# Minibinder variants against a probable Kef-type transport system accessory protein

The target is a probable Kef-type transport system accessory protein.

Target sequence: MPVRESDLPNVGRKYELDLAAGGRLSVVIGHDGTRTLYRQRDAGEDAERVAELTGEEARQFGAVLGGAYFQPAESETADVPVGDARIEWYDVTADSPLAGNSVGHSAIRAETGATLLAIQRGSDTIANPGAGEVIEAGDVLVTLGTRDEQRELQQRVNKDSDA

Starting binder: SNIIKAIRSRLLEIYRNSDDPELKREAKSYLIILYGLMERYGDGDDPYTESIFRQYLSSGKLRFPKYN

Predicted complex (target, then binder):
Amino acid sequence: MPVRESDLPNVGRKYELDLAAGGRLSVVIGHDGTRTLYRQRDAGEDAERVAELTGEEARQFGAVLGGAYFQPAESETADVPVGDARIEWYDVTADSPLAGNSVGHSAIRAETGATLLAIQRGSDTIANPGAGEVIEAGDVLVTLGTRDEQRELQQRVNKDSDA
Amino acid sequence: SNIIKAIRSRLLEIYRNSDDPELKREAKSYLIILYGLMERYGDGDDPYTESIFRQYLSSGKLRFPKYN
Repeated sequence: MPVRESDLPNVGRKYELDLAAGGRLSVVIGHDGTRTLYRQRDAGEDAERVAELTGEEARQFGAVLGGAYFQPAESETADVPVGDARIEWYDVTADSPLAGNSVGHSAIRAETGATLLAIQRGSDTIANPGAGEVIEAGDVLVTLGTRDEQRELQQRVNKDSDA
Repeated sequence: SNIIKAIRSRLLEIYRNSDDPELKREAKSYLIILYGLMERYGDGDDPYTESIFRQYLSSGKLRFPKYN
């Protein structure tokens, strides 16, 4: 089956190959030179991320797949898990210690490691909130962070009530 | 109004400009997922599709949405 190619604007290009035994392999080659590999077990399944490879790793393993080598790779450490970051939504209540403070004074990244992506304020959206943006009760903070970072942030957003 | 586009915009900014390589890698991963979601569901302008975006983005499993 032929490889299919599509553009991912501002990110890179995606290549897909339907496998004779069923399922699909996909790779996204990013403008940063890395390759992210995905697998679907069949056409009805979501694609799951398998690995991210450097350009060097991709060239080396591509040579193996293409028949340049009969011996396995020298290292067993190539399967390092690719990120456990998640995007989470947090409601800011009137009792939250974040309410009334600027993004800068809240020190979200410095205190938790999580990165603020956006603020949803009713029907409005605050894209790319800067350090001077004041967080308000009723806001929804959308953040990117690891499980531990998000747990820490959740505790800070929800810590406030002494009632 | 369109929280999904705001998220994409911020992730693009991080991917292009951050000094933190791991944060750039994470931003790229979520951009790939967002493009898959947008291909399947459009821009996420209505509450139903926005909720689907939210479920995928918060699942902790980075994957493309399935097709029919």

All structures and binding effects here are computed rather than measured, and they may be mistaken.

## The contacts around target W89 and V142

The first variant carries I3S, in the binder's helix 1, where the isoleucine rests against target Q120 and V142. Here is the call for I3S: predicted binding is sharply down. The variant has no reliable placement on the target, so its contacts cannot be read. Serine is probably too small and polar to cover the valine as isoleucine does. The starting design remains the current lead.

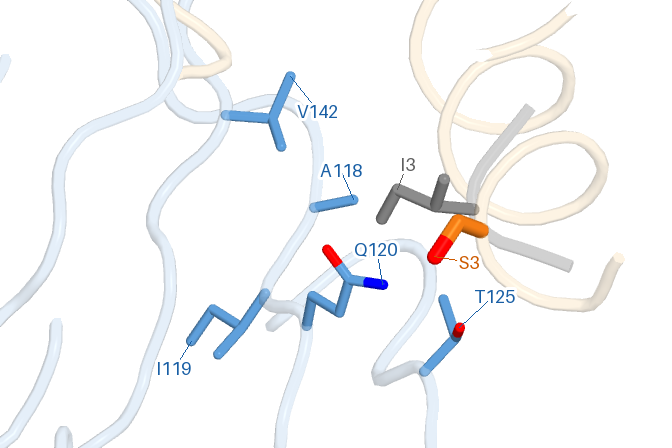
I3S near target Q120, T125 and V142, with the old side chain in gray, the new one in orange and target residues in blue. Throughout, dashed lines are the polar contacts of just the one model drawn; only those that persist from model to model count as bonds in the text.

R54M changes the helix 3 arginine that lies against target W89. With R54M, the binder is predicted to bind the target far less avidly, and its position becomes uncertain. Methionine keeps a long, flexible chain but lacks the flat, charged guanidinium group, which suggests that the tryptophan favors a cation–π partner over simple hydrophobic contact.

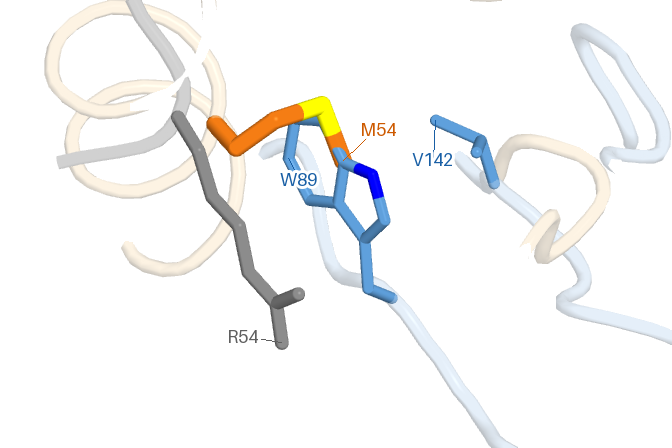
R54M beside target W89 and V142.

## Helix 2 and the margins of the site

The next variant pairs A27V, at a helix 2 alanine that just grazes target L144, with K66R, at a loop lysine with no lasting target contact. The predicted outcome for engagement of the target is a loss. No dependable complex emerges. A β-branched valine might crowd the helix, but its effect cannot be separated from that of K66R.

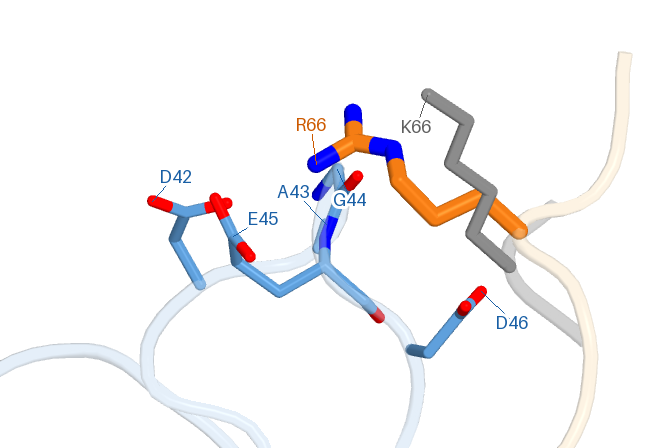
K66R with the target stretch from D42 to D46.

R25H also falls in helix 2, at an arginine with no regular partner on the target. The call here is that predicted binding is far down. The binding mode is unresolved, and the starting contacts do not explain the drop. Lost positive charge or histidine's weaker preference for helices could contribute.

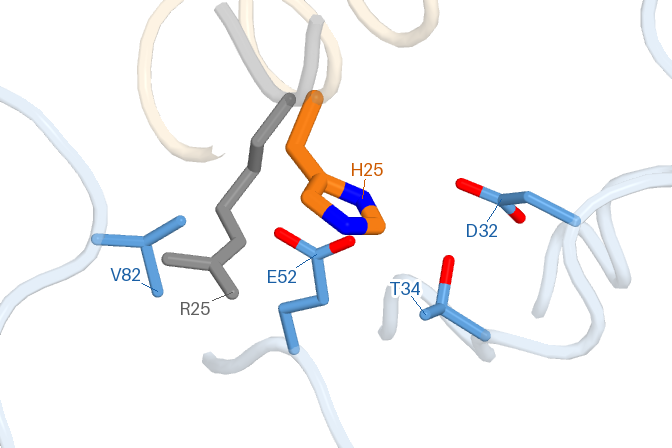
R25H with target D32, T34, E52 and V82.

## The N-terminal end and helix 3

I3Y replaces the isoleucine on target Q120 and V142, and comes with Y56R, at a helix 3 tyrosine that makes no consistent contact. With this pair, the binder may well bind less avidly, according to the prediction. It does not settle convincingly on the target. Taken with I3S, this hints that position 3 suits a medium-sized aliphatic side chain, though Y56R may share the blame.

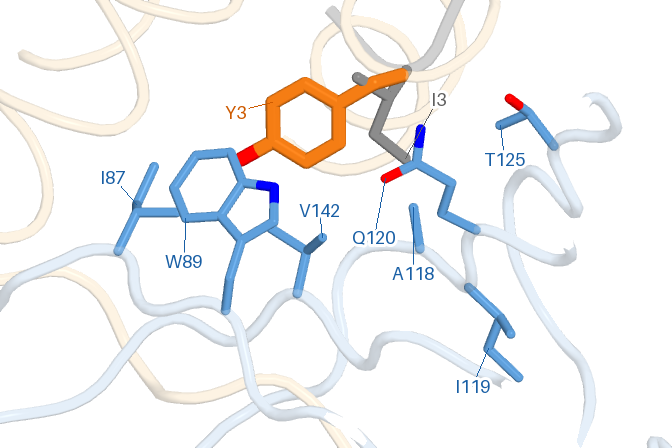
I3Y among target I87, W89, Q120 and V142.

Another double mutant combines I32V, at a helix 2 residue that does not engage the target, with R54Y, at the arginine on target W89. The computed outcome for engagement is a loss, with no trustworthy geometry to inspect. Removing the cation from the tryptophan is a plausible cause, although the shorter valine could also alter the binder's own packing.

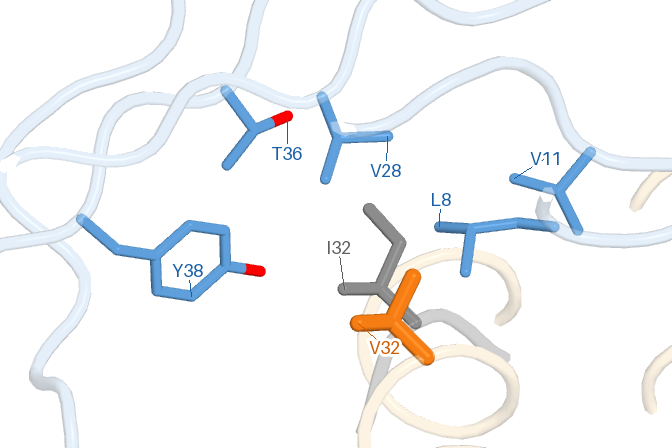
I32V with target L8, V11, V28, T36 and Y38.

N2D puts a negative charge just ahead of helix 1, where the asparagine only brushes target T125. For N2D, predicted binding is down. The bound arrangement is uncertain, and so light a contact explains little. Since the two side chains are nearly the same shape, the charge or the loss of an amide donor is the likelier cause.

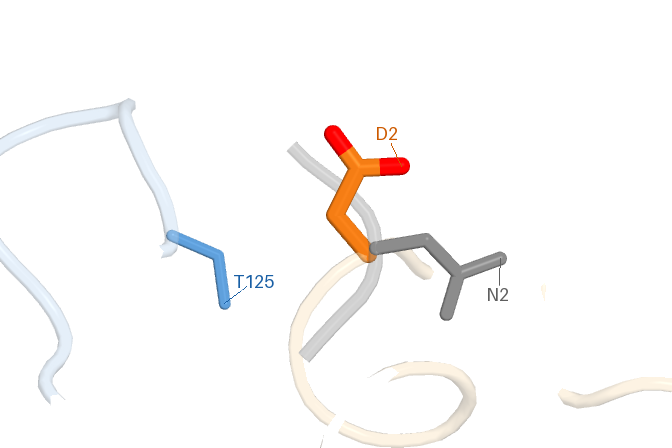
N2D beside target T125.

## The C-terminal loop and the end of helix 3

R63V and F64L alter neighboring residues in the binder's tail, neither in stable contact with the target. With both, the binder is expected to bind about as before. It shifts on the target, and L64 now leans on target R59 while V63 stays free. The added contact brings no evident net benefit, and the pair is not kept.

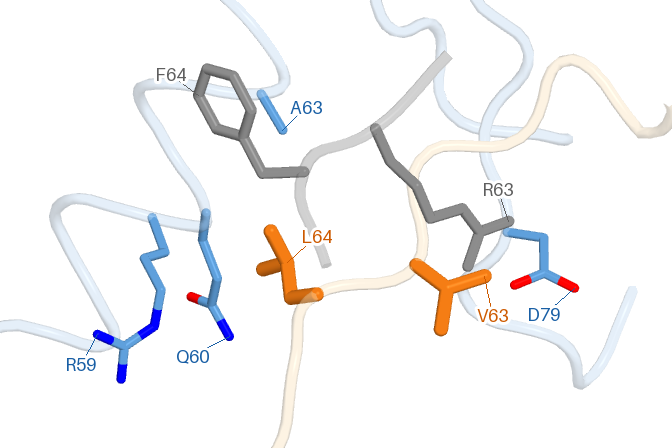
R63V and F64L with target R59, Q60, A63 and D79.

S58F enlarges a helix 3 serine that skims the target strand from R86 to W89. The modelled outcome for engagement is a loss. The variant cannot be placed with confidence, but a phenyl ring may be too bulky where the helix runs so close to the strand. The starting design is still the current lead.

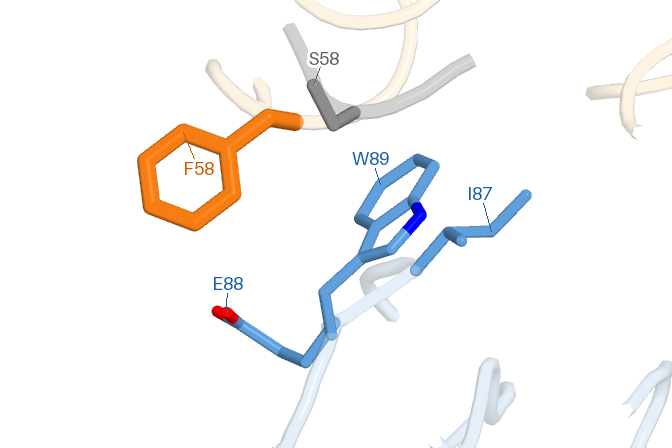
S58F beside target I87, E88 and W89.

## Target A85, L144 and the adjoining strands

E26I replaces a helix 2 glutamate that sits against target A85. Here the call is that predicted binding is strongly up. The binder repositions, and I26 touches target L144 as well as A85. Both are nonpolar, so the likely gain comes from covering them with hydrocarbon instead of a carboxylate that is costly to strip of water. This variant becomes the current lead.

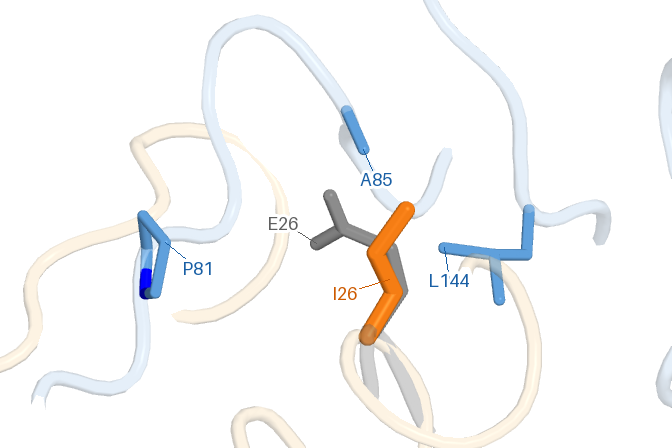
E26I with target P81, A85 and L144.

On that background, E50N changes a helix 3 glutamate that hydrogen-bonds to target Q120, and N68W changes the binder's terminal residue, which has no fixed partner. With these mutations, the binder is predicted to hold the target less avidly. It moves, and neither new residue makes a persistent contact. The shorter asparagine may fail to reach Q120, but the tryptophan's part is not isolated.

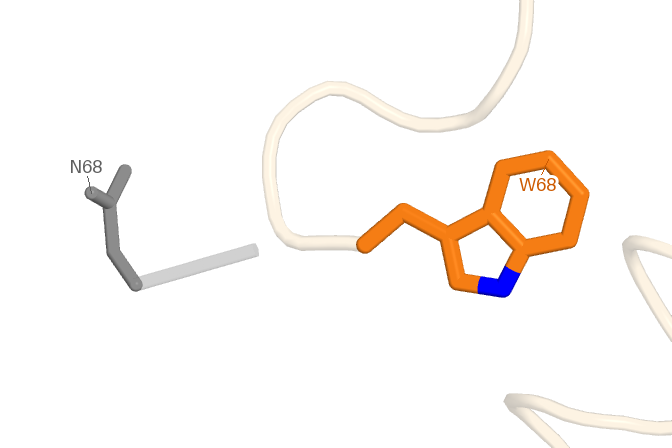
N68W, with no target residue close enough to be drawn.

L57M alters the helix 3 leucine nestled against target I87 and W89. Its computed outcome for engagement is a loss. M57 keeps both partners, and as the binder shifts, its I3 gains packing and a backbone hydrogen bond with target T125, while its R25 bonds to the backbone of target P81. These contacts do not account for the decline. Perhaps branched leucine fits more snugly and gives up less freedom than methionine.

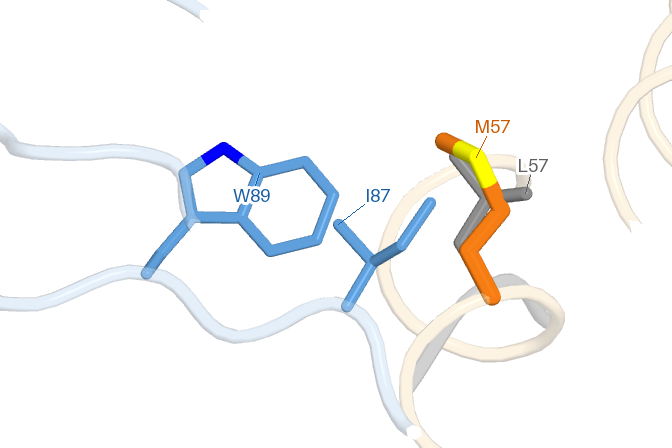
L57M against target I87 and W89.

## Around target T115 and A127

L23M makes the same substitution in helix 2, where the leucine lightly touches target R109, T115 and L144. The call for L23M is that predicted binding is down. In the adjusted complex, M23 grazes only T115 and L144. Such faint contacts suggest that leucine matters more for seating helix 2 than for gripping the target directly.

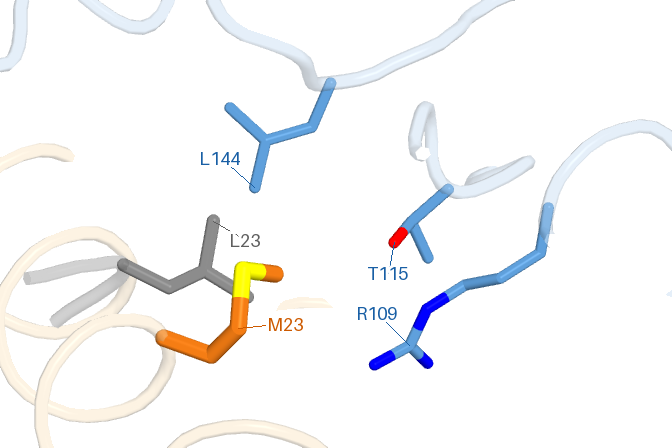
L23M near target R109, T115 and L144.

L23F puts an aromatic ring in place of that same lightly engaged leucine. With L23F, the binder is expected to bind less avidly. F23 packs against target T115 and L144, and binder L62 reaches target V82. However, the shifted binder loses its D20 salt bridge to target R109, along with the packing of L11 on target L117 and Y30 on target R86. As with methionine, the helix seems to sit less well without leucine.

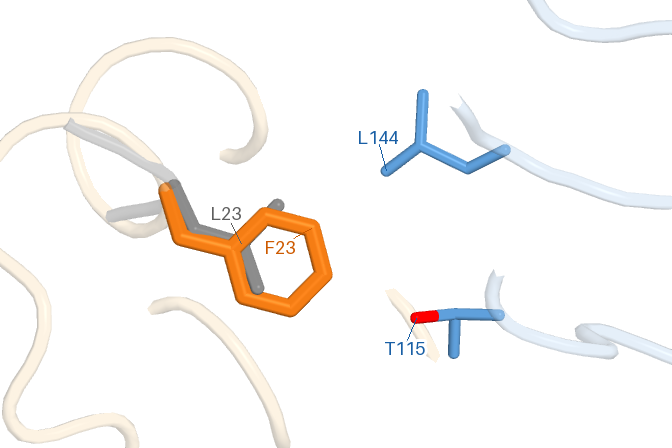
L23F beside target T115 and L144.

A6L enlarges the helix 1 alanine resting on target A127, while Y67I changes a tail residue with no sustained contact. The predicted outcome for engagement is a large loss. The binder moves so that L6 touches target T125 and A127, I3 also meets T125, and R25 bonds to the backbone of target P81; I67 stays unengaged. The extra contacts leave the loss unexplained. Leucine may prop helix 1 out of its preferred position, though Y67I could also be responsible.

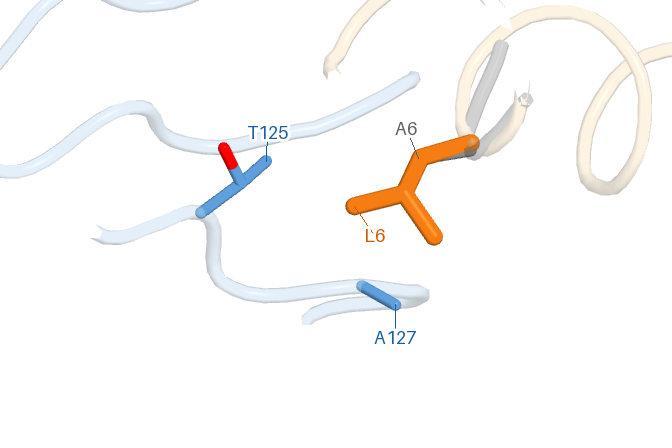
A6L with target T125 and A127.

## Helices 2 and 3 along target P81 to W89

Still on the E26I lead, R54E reverses the charge of the arginine lying on target W89. For R54E, predicted binding is steeply down, and no credible bound structure results. A carboxylate is a poor partner for the electron-rich face of an indole, which fits the cation–π reading of R54M.

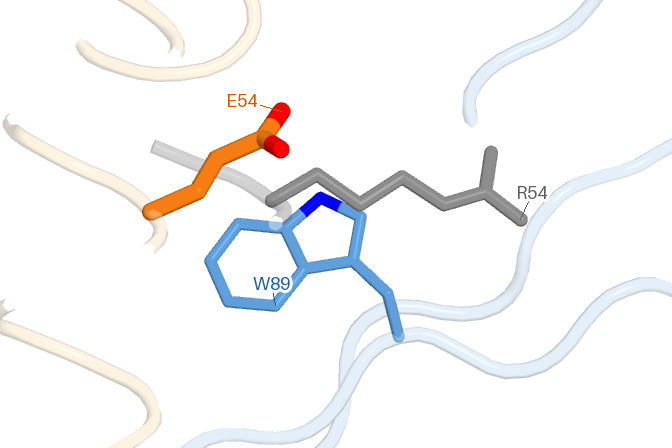
R54E beside target W89.

Y30F and S59E come together. Binder Y30 packs among target V82, A85, R86, I87 and L144 and hydrogen-bonds to the A85 backbone, while the backbone of binder S59 bonds to target R86. With this pair, the prediction is that the binder may well bind more avidly. F30 keeps all the packing without the hydrogen bond, and E59 keeps the backbone bond. As the binder resettles, its S29 bonds to the backbone of target P81 and its S58 to target E88.

The hydroxyl thus looks dispensable in this largely nonpolar patch, and a glutamate near target R86 may add electrostatic attraction, but neither mutation can be credited alone. Both join E26I in the current lead.

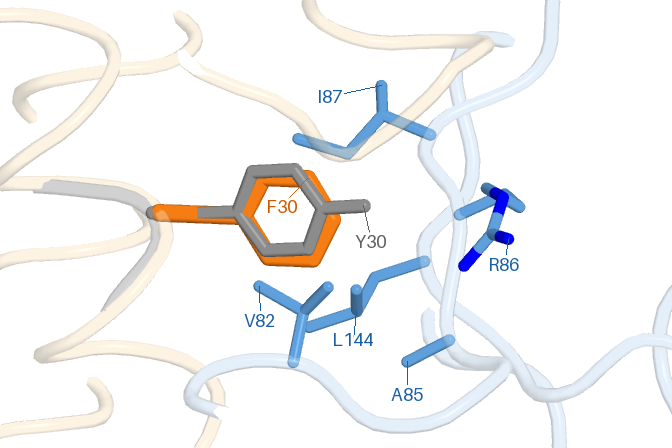
Y30F among target V82, A85, R86, I87 and L144.

R54Y now appears on its own, again replacing the arginine against target W89. The modelled outcome for engagement is a large loss. Y54 still lies on the tryptophan, but the binder shifts: I3 and E50 lose their contacts with target Q120, and S29 comes off target V82. Merely touching W89 appears insufficient, and arginine's charge and reach may help keep the neighboring contacts aligned.

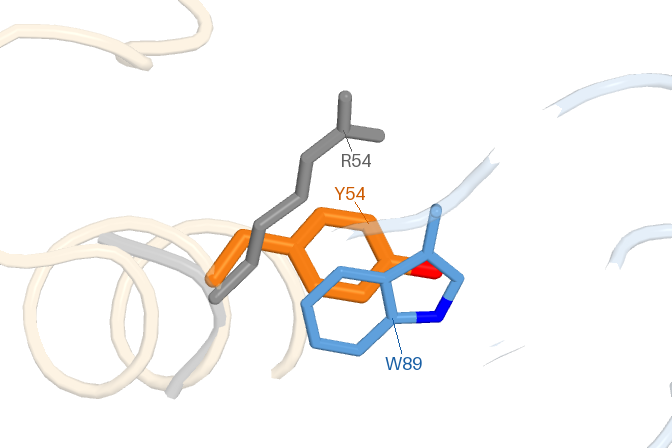
R54Y beside target W89.

G36A adds a methyl group to a helix 2 glycine that has no steady partner on the target. Here is the call for G36A: predicted binding is up. The binder adjusts its position, but A36 makes no lasting contact either, so the effect is probably indirect. Alanine favors a helix much more than glycine does and may steady the one that presents I26 and F30. The mutation is kept.

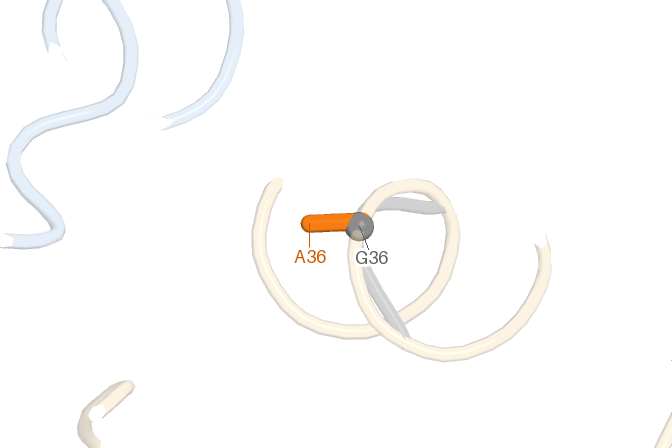
G36A, with no target residue close enough to be drawn.

## The interface as a whole

The best design overall carries E26I, Y30F, G36A and S59E, and is predicted to bind far better than the start.

Final binder: SNIIKAIRSRLLEIYRNSDDPELKRIAKSFLIILYALMERYGDGDDPYTESIFRQYLSEGKLRFPKYN

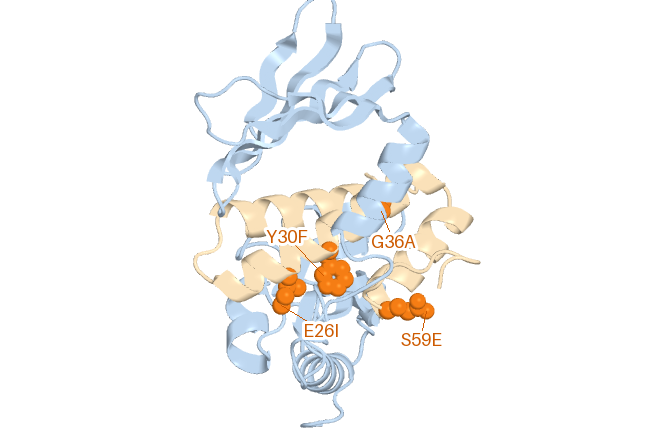
The whole final complex, with the target in pale blue, the binder in pale orange and side chains that differ from the start as orange spheres.

The predictions favor a binder that covers the target's strands with well-fitted nonpolar side chains. In helix 1, that means I3 on target Q120 and V142, I7 on W89 and V142, L11 on L117, and probably a small residue at position 6 against A127. In helix 2, they favor aliphatic I26 over target A85 and L144, with an aromatic ring at position 30 reaching from V82 to I87 and L144. Leucine at 23 and alanine at 36 seem to support this helix. In helix 3, they favor L57 on target I87 and W89, and arginine at 54 on W89, where methionine, glutamate and tyrosine all fare far worse.

Polar contacts surround this core in the modelled complex, although most are not probed individually. Binder D20 pairs with target R109, S9 bonds to target N128, R10 to the backbone of target L116, and R25 and S29 to the backbone of target P81. The binder backbone from 57 to 59 fastens onto target R86 and I87, with the small S58 also bonding to target E88.

The predictions argue against glutamate at position 26, serine at 3, aspartate at 2, histidine at 25 and glycine at 36. They also disfavor phenylalanine at 23 or 58, and methionine in place of leucine at 23 or 57. Several variants gain contacts and still fare worse, so what the predictions reward appears to be a side chain that suits its patch while leaving the rest of the interface well seated.